The target was a DUF3291 domain-containing protein from Streptomyces, and the sequence used, possibly one domain of a longer protein, was: MPTLPWLPGADRSAAAPAGATGPPLVMASRLELRSLWSVPRFLLLSLVVLRQVRRSPGLIGTSLRAEPLKRTFWTLSAWRDQEALNTFDRTDPHARHVRRLGPGMRGSAFVFWSTERDQLPVTWDEARQRLDEQVNKETQGT
The binder was a nanobody of 113 residues, and its starting sequence was: EVQLVESGGGVVQPGGSLRLSCVASRIVSMFSTRAWYRQTPGNQRDWLATIEFFGNAKYADSVKGRFTVSRDNAKNTVYLQMNSLRPEDTALYYCRDGGGQYWGQGTLVTVSS

Both chains were numbered sequentially from their first residue, so the nanobody positions do not follow an antibody scheme. In the starting model, the first binding loop (CDR1) lay over a strand and a helix of the target. Binder Ser29 packed against target Phe112, Phe31 against Asp89 and Phe110, and Thr33 against Glu138, to which it also hydrogen-bonded. The second loop (CDR2) covered a neighboring patch. There, Phe53 met target Val98, Phe54 sat among Gly102, Met105 and Ser108, Glu52 reached Gly107 and Ser108, and Asn56 hydrogen-bonded to Arg34 and to the backbone of Met105 and Arg106. The third loop (CDR3) was short and glycine-rich, touching the target's C-terminal segment through Arg96 and Gly98. The structures and the rankings described here all came from computation, and none of the binding was measured. Each candidate was built from the working design, the best found up to that point, and replaced it only if it ranked better.

The first candidate carried F31W, in CDR1. Phe31 had packed on target Asp89 and Phe110. The substitution was expected to leave affinity about unchanged, and the working design was kept. Trp31 held both contacts, added a hydrogen bond to Asp89 and spread onto His94 and Val98. Those extra contacts brought no predicted gain, and the model did not show why.

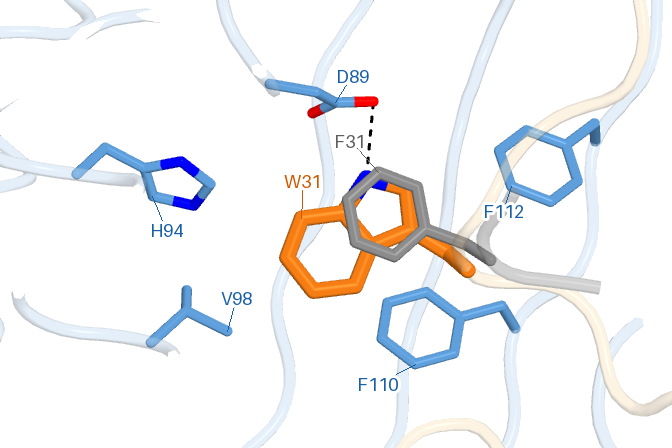
Close-up of F31W near target residues Asp89, His94, Val98 and Phe110, with the old side chain in gray, the new one in orange and the target in blue. Each close-up shows one of several predicted models, with close polar atoms joined by dashes; only those that persist from model to model count as bonds in the text.

The next candidate combined T33K in CDR1 with N56W in CDR2. Thr33 had packed on and hydrogen-bonded to target Glu138, while Asn56 had bonded to Arg34 and to the backbone of Met105 and Arg106. The pair ranked worse and was not carried forward. Neither new side chain could be placed reliably, so the two effects could not be separated. One likely factor was that tryptophan, bulky and mostly nonpolar, was a poor substitute for asparagine's compact polar group.

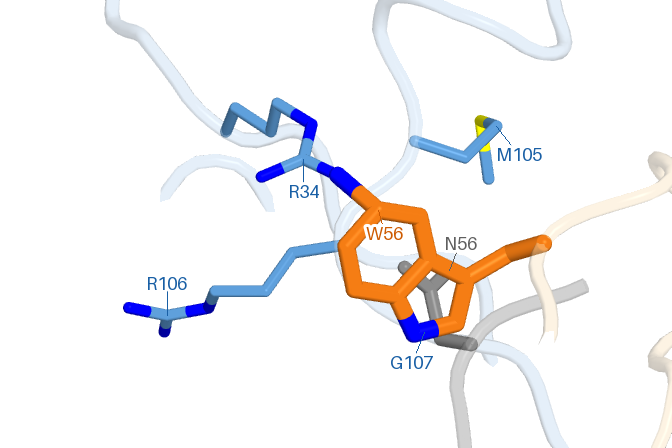
Close-up of N56W near target residues Arg34, Met105, Arg106 and Gly107.

E52N and F54Y, both in CDR2, were then tried together. Glu52 had packed on target Gly107 and hydrogen-bonded to Ser108; Phe54 had packed on Gly102, Met105 and Ser108. This candidate was expected to reduce affinity by a large margin, and the working design stood. The model gave no dependable position for either new residue. Tyrosine's added hydroxyl may have been unwelcome where phenylalanine had been packed, but the loss of Glu52's charge could equally have mattered.

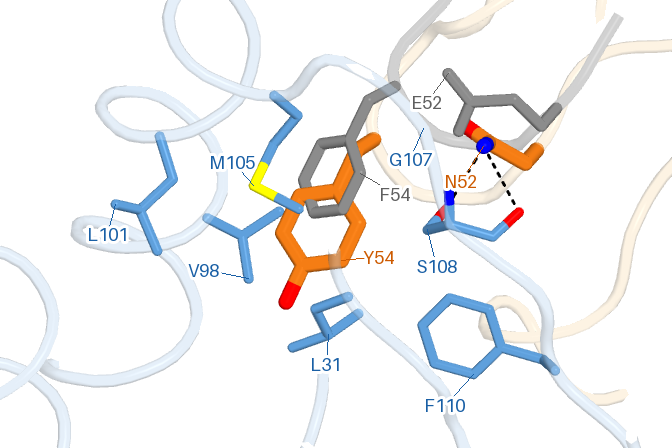
Close-up of F54Y and E52N near target residues Val98, Met105, Gly107, Ser108 and Phe110.

Another candidate joined F54G in CDR2 to G99I in CDR3. Phe54 had the contacts just described, whereas Gly99 made only marginal contact with target Gln134. The result ranked far worse and was set aside. Although the new residues were not confidently modelled, glycine has no side chain with which to replace the packing of Phe54, which probably contributed. The share due to isoleucine remained unknown.

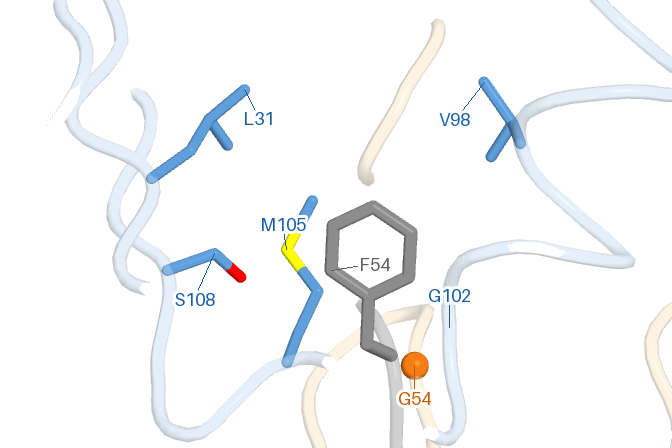
Close-up of F54G near target residues Val98, Gly102, Met105 and Ser108.

S32D in CDR1 and G99S in CDR3 followed as a pair. Both original residues sat at the margin of the interface, Ser32 beside target Phe112 and Gly99 beside Gln134. Predicted affinity fell, and neither substitution was retained. With no reliable placement for Asp32 or Ser99, the contacts did not explain the drop. A negative charge near the aromatic Phe112 was one possible cause.

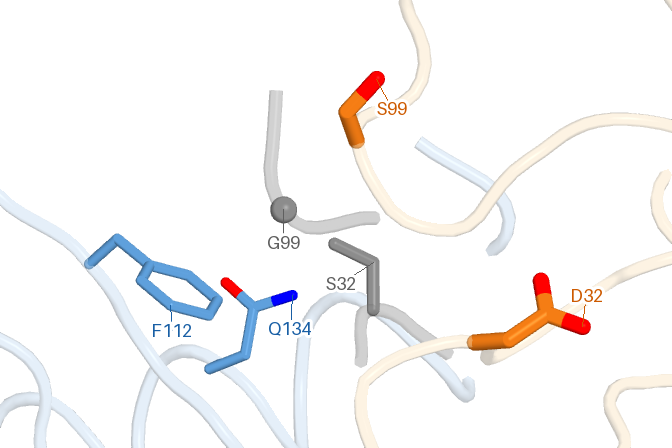
Close-up of G99S and S32D near target residues Phe112 and Gln134.

Two CDR1 substitutions, S29F and F31L, made up the next candidate. Ser29 had packed only on target Phe112, and Phe31 on Asp89 and Phe110. Together they were expected to enhance affinity, and this became the working design. Phe29 now packed on Leu25, Gln82, Leu85 and Phe112, while Leu31 kept the contacts of Phe31 and added Met27. Nearby, the backbone of Ile27 gained a hydrogen bond to Gln82. The larger nonpolar surface at position 29 was a plausible source of the gain, though the pair was not separated.

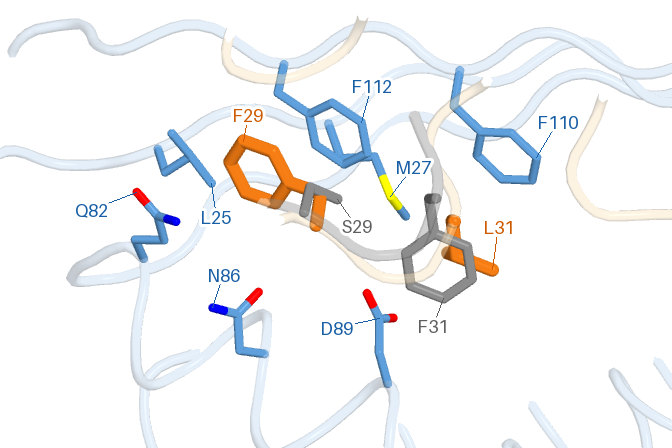
Close-up of F31L and S29F near target residues Leu25, Met27, Gln82, Asp89, Phe110 and Phe112.

From this new working design, F29L in CDR1 was combined with F54Y in CDR2. Phe29 had the four contacts above, and Phe54 by now touched target Val98, Gly102, Met105, Ser108 and Phe110. The candidate ranked worse, so both phenylalanines stayed. Leu29 kept only Leu85 and Phe112, and Tyr54 kept only Met105. Contacts from binder Met30, Leu31 and Tyr37 also disappeared. The simplest inference was a loss of nonpolar packing at both sites, in unknown proportion.

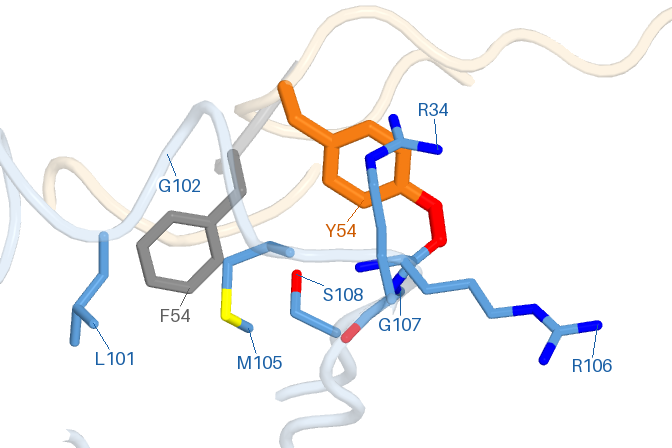
Close-up of F54Y near target residues Arg34, Gly102, Met105, Arg106 and Ser108.

M30R was a single substitution in CDR1, where Met30 had packed on target Asp89 and Arg90. It ranked better and was carried forward. Arg30 formed a salt bridge with Asp89 and a hydrogen bond to that residue's backbone, and binder Arg26 gained a salt bridge with Glu83. Opposite charges probably accounted for the improvement, even though Arg30 also lay close to the like-charged Arg90.

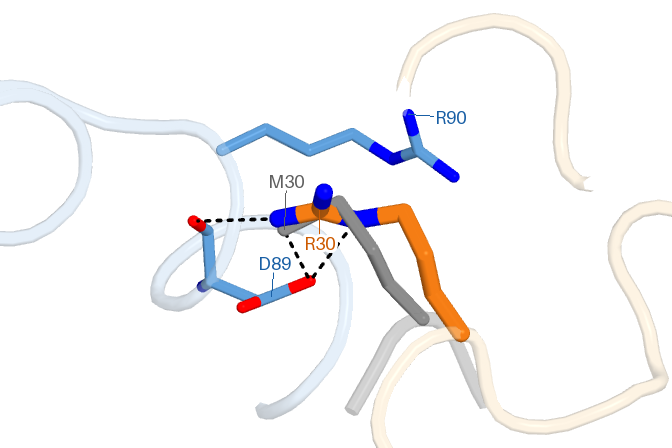
Close-up of M30R near target residues Asp89 and Arg90.

Attention then moved to CDR3 with G98Y. Gly98 had offered only a backbone hydrogen bond to target Gln134. The substitution was expected to enhance affinity and entered the working design. Tyr98 kept that backbone bond while its side chain packed on Lys137 and Glu138. Framework residue Trp47 gained contact with Thr142, whereas Tyr37 lost its contact with Gly141. The likeliest reason was that an aromatic side chain now covered a surface glycine had left bare.

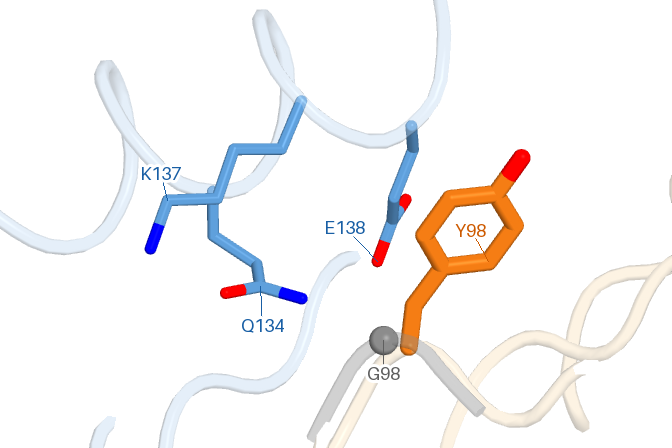
Close-up of G98Y near target residues Gln134, Lys137 and Glu138.

F29S and L31F, introduced together, returned positions 29 and 31 to their original residues. In the working design, Phe29 had packed on target Leu25, Gln82, Leu85 and Phe112, and Leu31 on Met27, Asp89, Phe110 and Phe112. This candidate ranked far worse and was dropped. Ser29 touched only Phe112, and the Ile27 backbone bond to Gln82 was lost, while Phe31 kept all the contacts of Leu31. That pattern suggested that lost packing at position 29 did much of the harm, but the pair alone could not prove it.

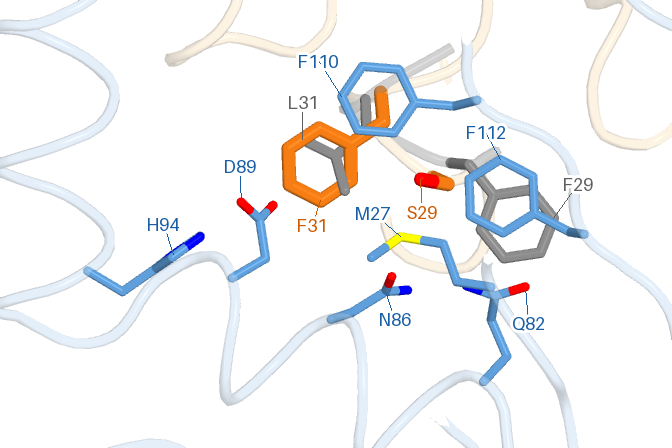
Close-up of L31F and F29S near target residues Met27, Gln82, Asp89, Phe110 and Phe112.

F29R tested position 29 alone, against the same four contacts. Affinity was expected to be reduced, and Phe29 was retained. Arg29 hydrogen-bonded to target Gln82 and still packed on it and on Phe112, but contact with Leu25 and Leu85 was gone. Binder Arg26 also lost its salt bridge with Glu83. A charged side chain probably suited this partly greasy patch less well than a nonpolar ring.

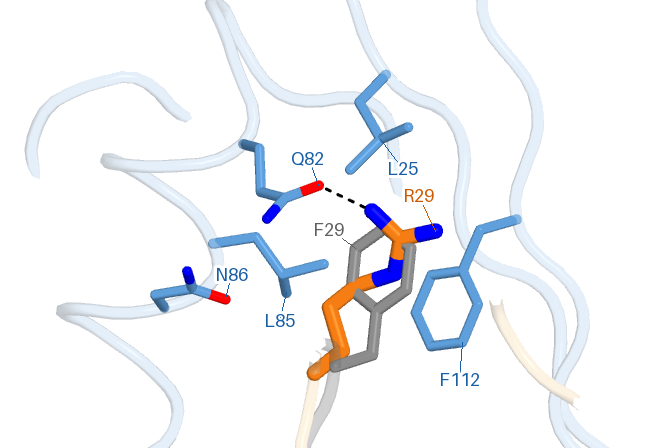
Close-up of F29R near target residues Leu25, Gln82, Leu85 and Phe112.

L31F was also examined by itself. Leu31 had packed on target Met27, Asp89, Phe110 and Phe112. The candidate ranked worse, and leucine stayed. Phe31 kept every contact except Met27, and Phe53 gained one with Phe110, but Arg30 lost its hydrogen bond to the backbone of Asp89. The bulkier ring may have disturbed its neighbors in CDR1.

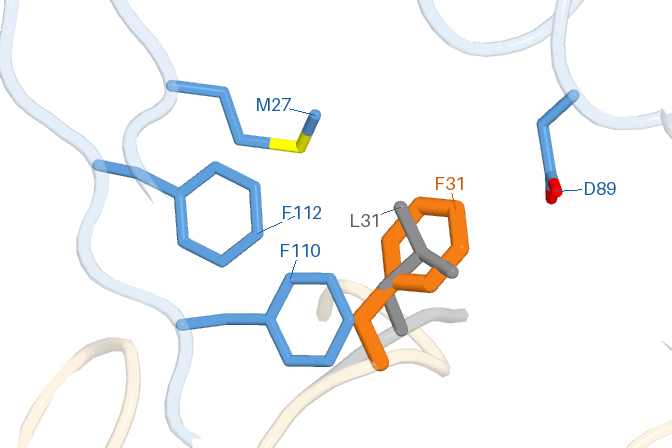
Close-up of L31F near target residues Met27, Asp89, Phe110 and Phe112.

In CDR2, F53N replaced a phenylalanine whose one close partner was target Val98. The substitution was predicted to cost a great deal of affinity and was rejected. Asn53 made only slight contact with Val98 and Ser108, and the salt bridge between binder Arg26 and Glu83 was lost as well. A polar side chain was probably a poor partner for nonpolar Val98.

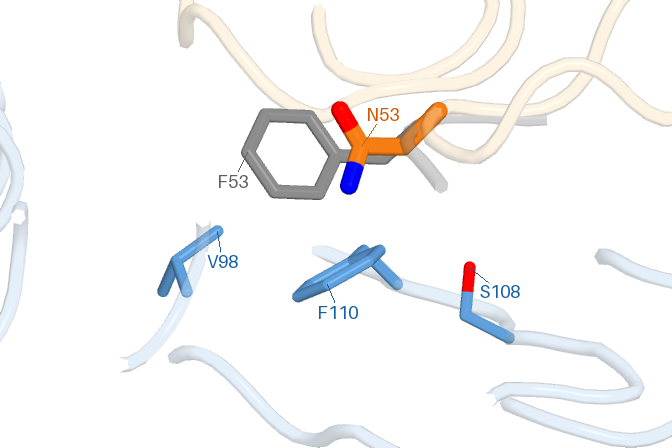
Close-up of F53N near target residues Val98, Ser108 and Phe110.

F54W changed the neighboring residue, which had packed on target Val98, Gly102, Met105, Ser108 and Phe110. It ranked worse, and Phe54 was kept. Trp54 preserved most of this packing, gained Gly107 and a hydrogen bond to Ser108, but lost Phe110; Phe29 also lost Leu25 and Gln82. The local contacts did not account for the result, although the larger ring may simply have fitted less well.

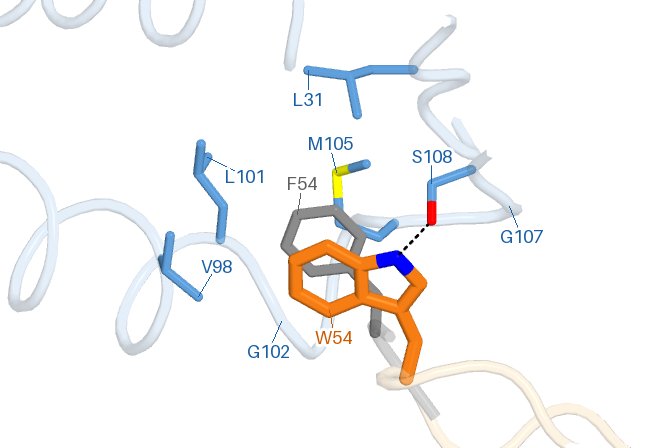
Close-up of F54W near target residues Val98, Gly102, Met105, Gly107 and Ser108.

L31S took position 31 in the polar direction, away from a leucine packed on target Met27, Asp89, Phe110 and Phe112. No clear change in affinity was expected, and the working design was left as it was. Ser31 touched only Phe110, while Glu52 gained a hydrogen bond to Ser108 and Phe53 a contact with Phe110. Why so much lost packing carried no predicted cost was not evident from the contacts.

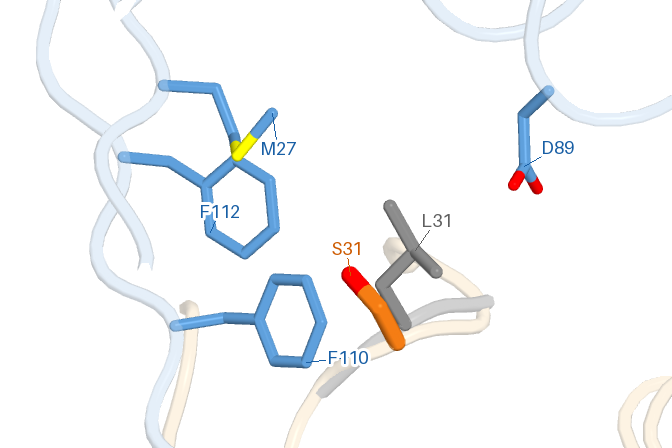
Close-up of L31S near target residues Met27, Asp89, Phe110 and Phe112.

R26P addressed the start of CDR1. Arg26 had formed a salt bridge with target Glu83 and a backbone hydrogen bond to Asn86, with Arg90 close by as a like charge. The candidate was expected to reduce affinity and was not adopted. Pro26 only grazed Asn86. Losing the attraction to Glu83 apparently outweighed any relief from the repulsion of Arg90.

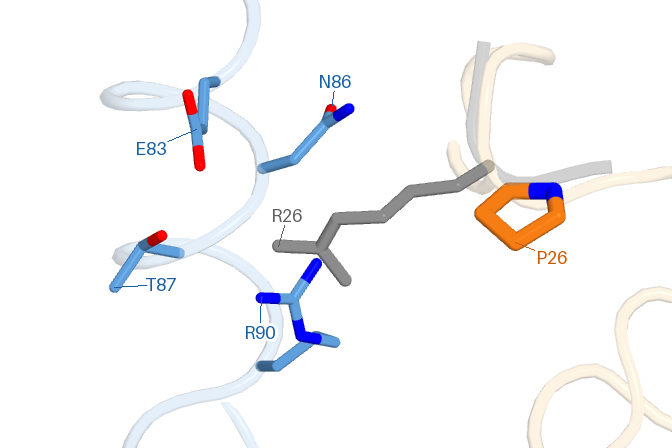
Close-up of R26P near target residues Glu83, Asn86 and Arg90.

N56P removed the CDR2 asparagine that had hydrogen-bonded to target Arg34 and to the backbone of Met105 and Arg106. It too ranked worse, and Asn56 remained. Pro56 made only faint contact with Arg106, and Arg26 lost its salt bridge with Glu83. Proline's side chain cannot form hydrogen bonds, which offered a straightforward explanation.

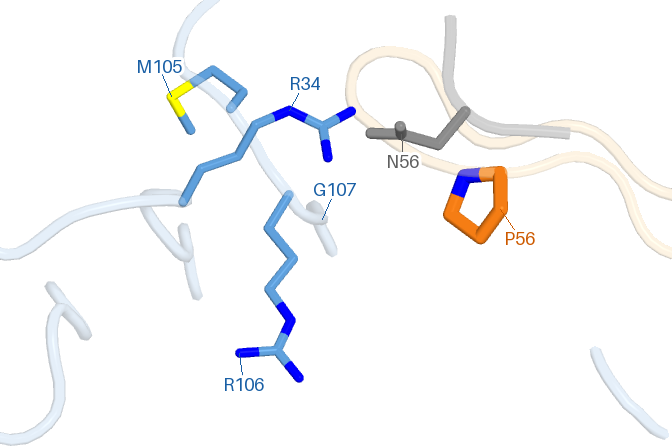
Close-up of N56P near target residues Arg34, Met105 and Arg106.

The best design overall was therefore the working design that held S29F, F31L, M30R and G98Y, and it ranked far better than the starting nanobody. Its sequence was: EVQLVESGGGVVQPGGSLRLSCVASRIVFRLSTRAWYRQTPGNQRDWLATIEFFGNAKYADSVKGRFTVSRDNAKNTVYLQMNSLRPEDTALYYCRDYGGQYWGQGTLVTVSS

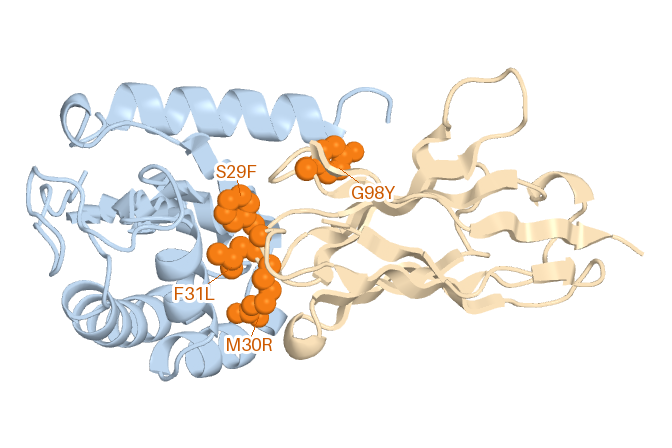
The whole final complex, with the target in pale blue, the binder in pale orange and the side chains that differ from the start as orange spheres.

Taken together, the predictions favored a binder that matched each part of this surface with a different chemistry. At position 29, they favored a large nonpolar ring against target Leu25, Leu85 and Phe112: arginine ranked worse alone, and serine and leucine did so in combinations. Position 31 was more forgiving. Leucine ranked better than phenylalanine in the later design, but serine matched it, so greasy packing there was not clearly required.

The helix bearing Glu83 and Asp89 favored positive charge, supplied by Arg30 and Arg26, despite the nearby Arg90. In CDR2, Phe53 was best kept nonpolar against Val98, and Phe54 was best left as phenylalanine. Tryptophan ranked worse there by itself, while the evidence against tyrosine and glycine came only from paired substitutions. Asn56 appeared to earn its place through hydrogen bonds that proline could not replace; tryptophan was tried only alongside T33K. In CDR3, an aromatic residue at position 98 was favored over glycine for covering Lys137 and Glu138.

The cases for keeping Thr33, Glu52, Ser32 and Gly99 were weaker, because each was changed only together with another residue. The predictions advised against polar replacements at position 53, charge at position 29 and the loss of hydrogen bonding at position 56. They also showed that added contacts were no guarantee of a better rank, as the tryptophans at positions 31 and 54 illustrated.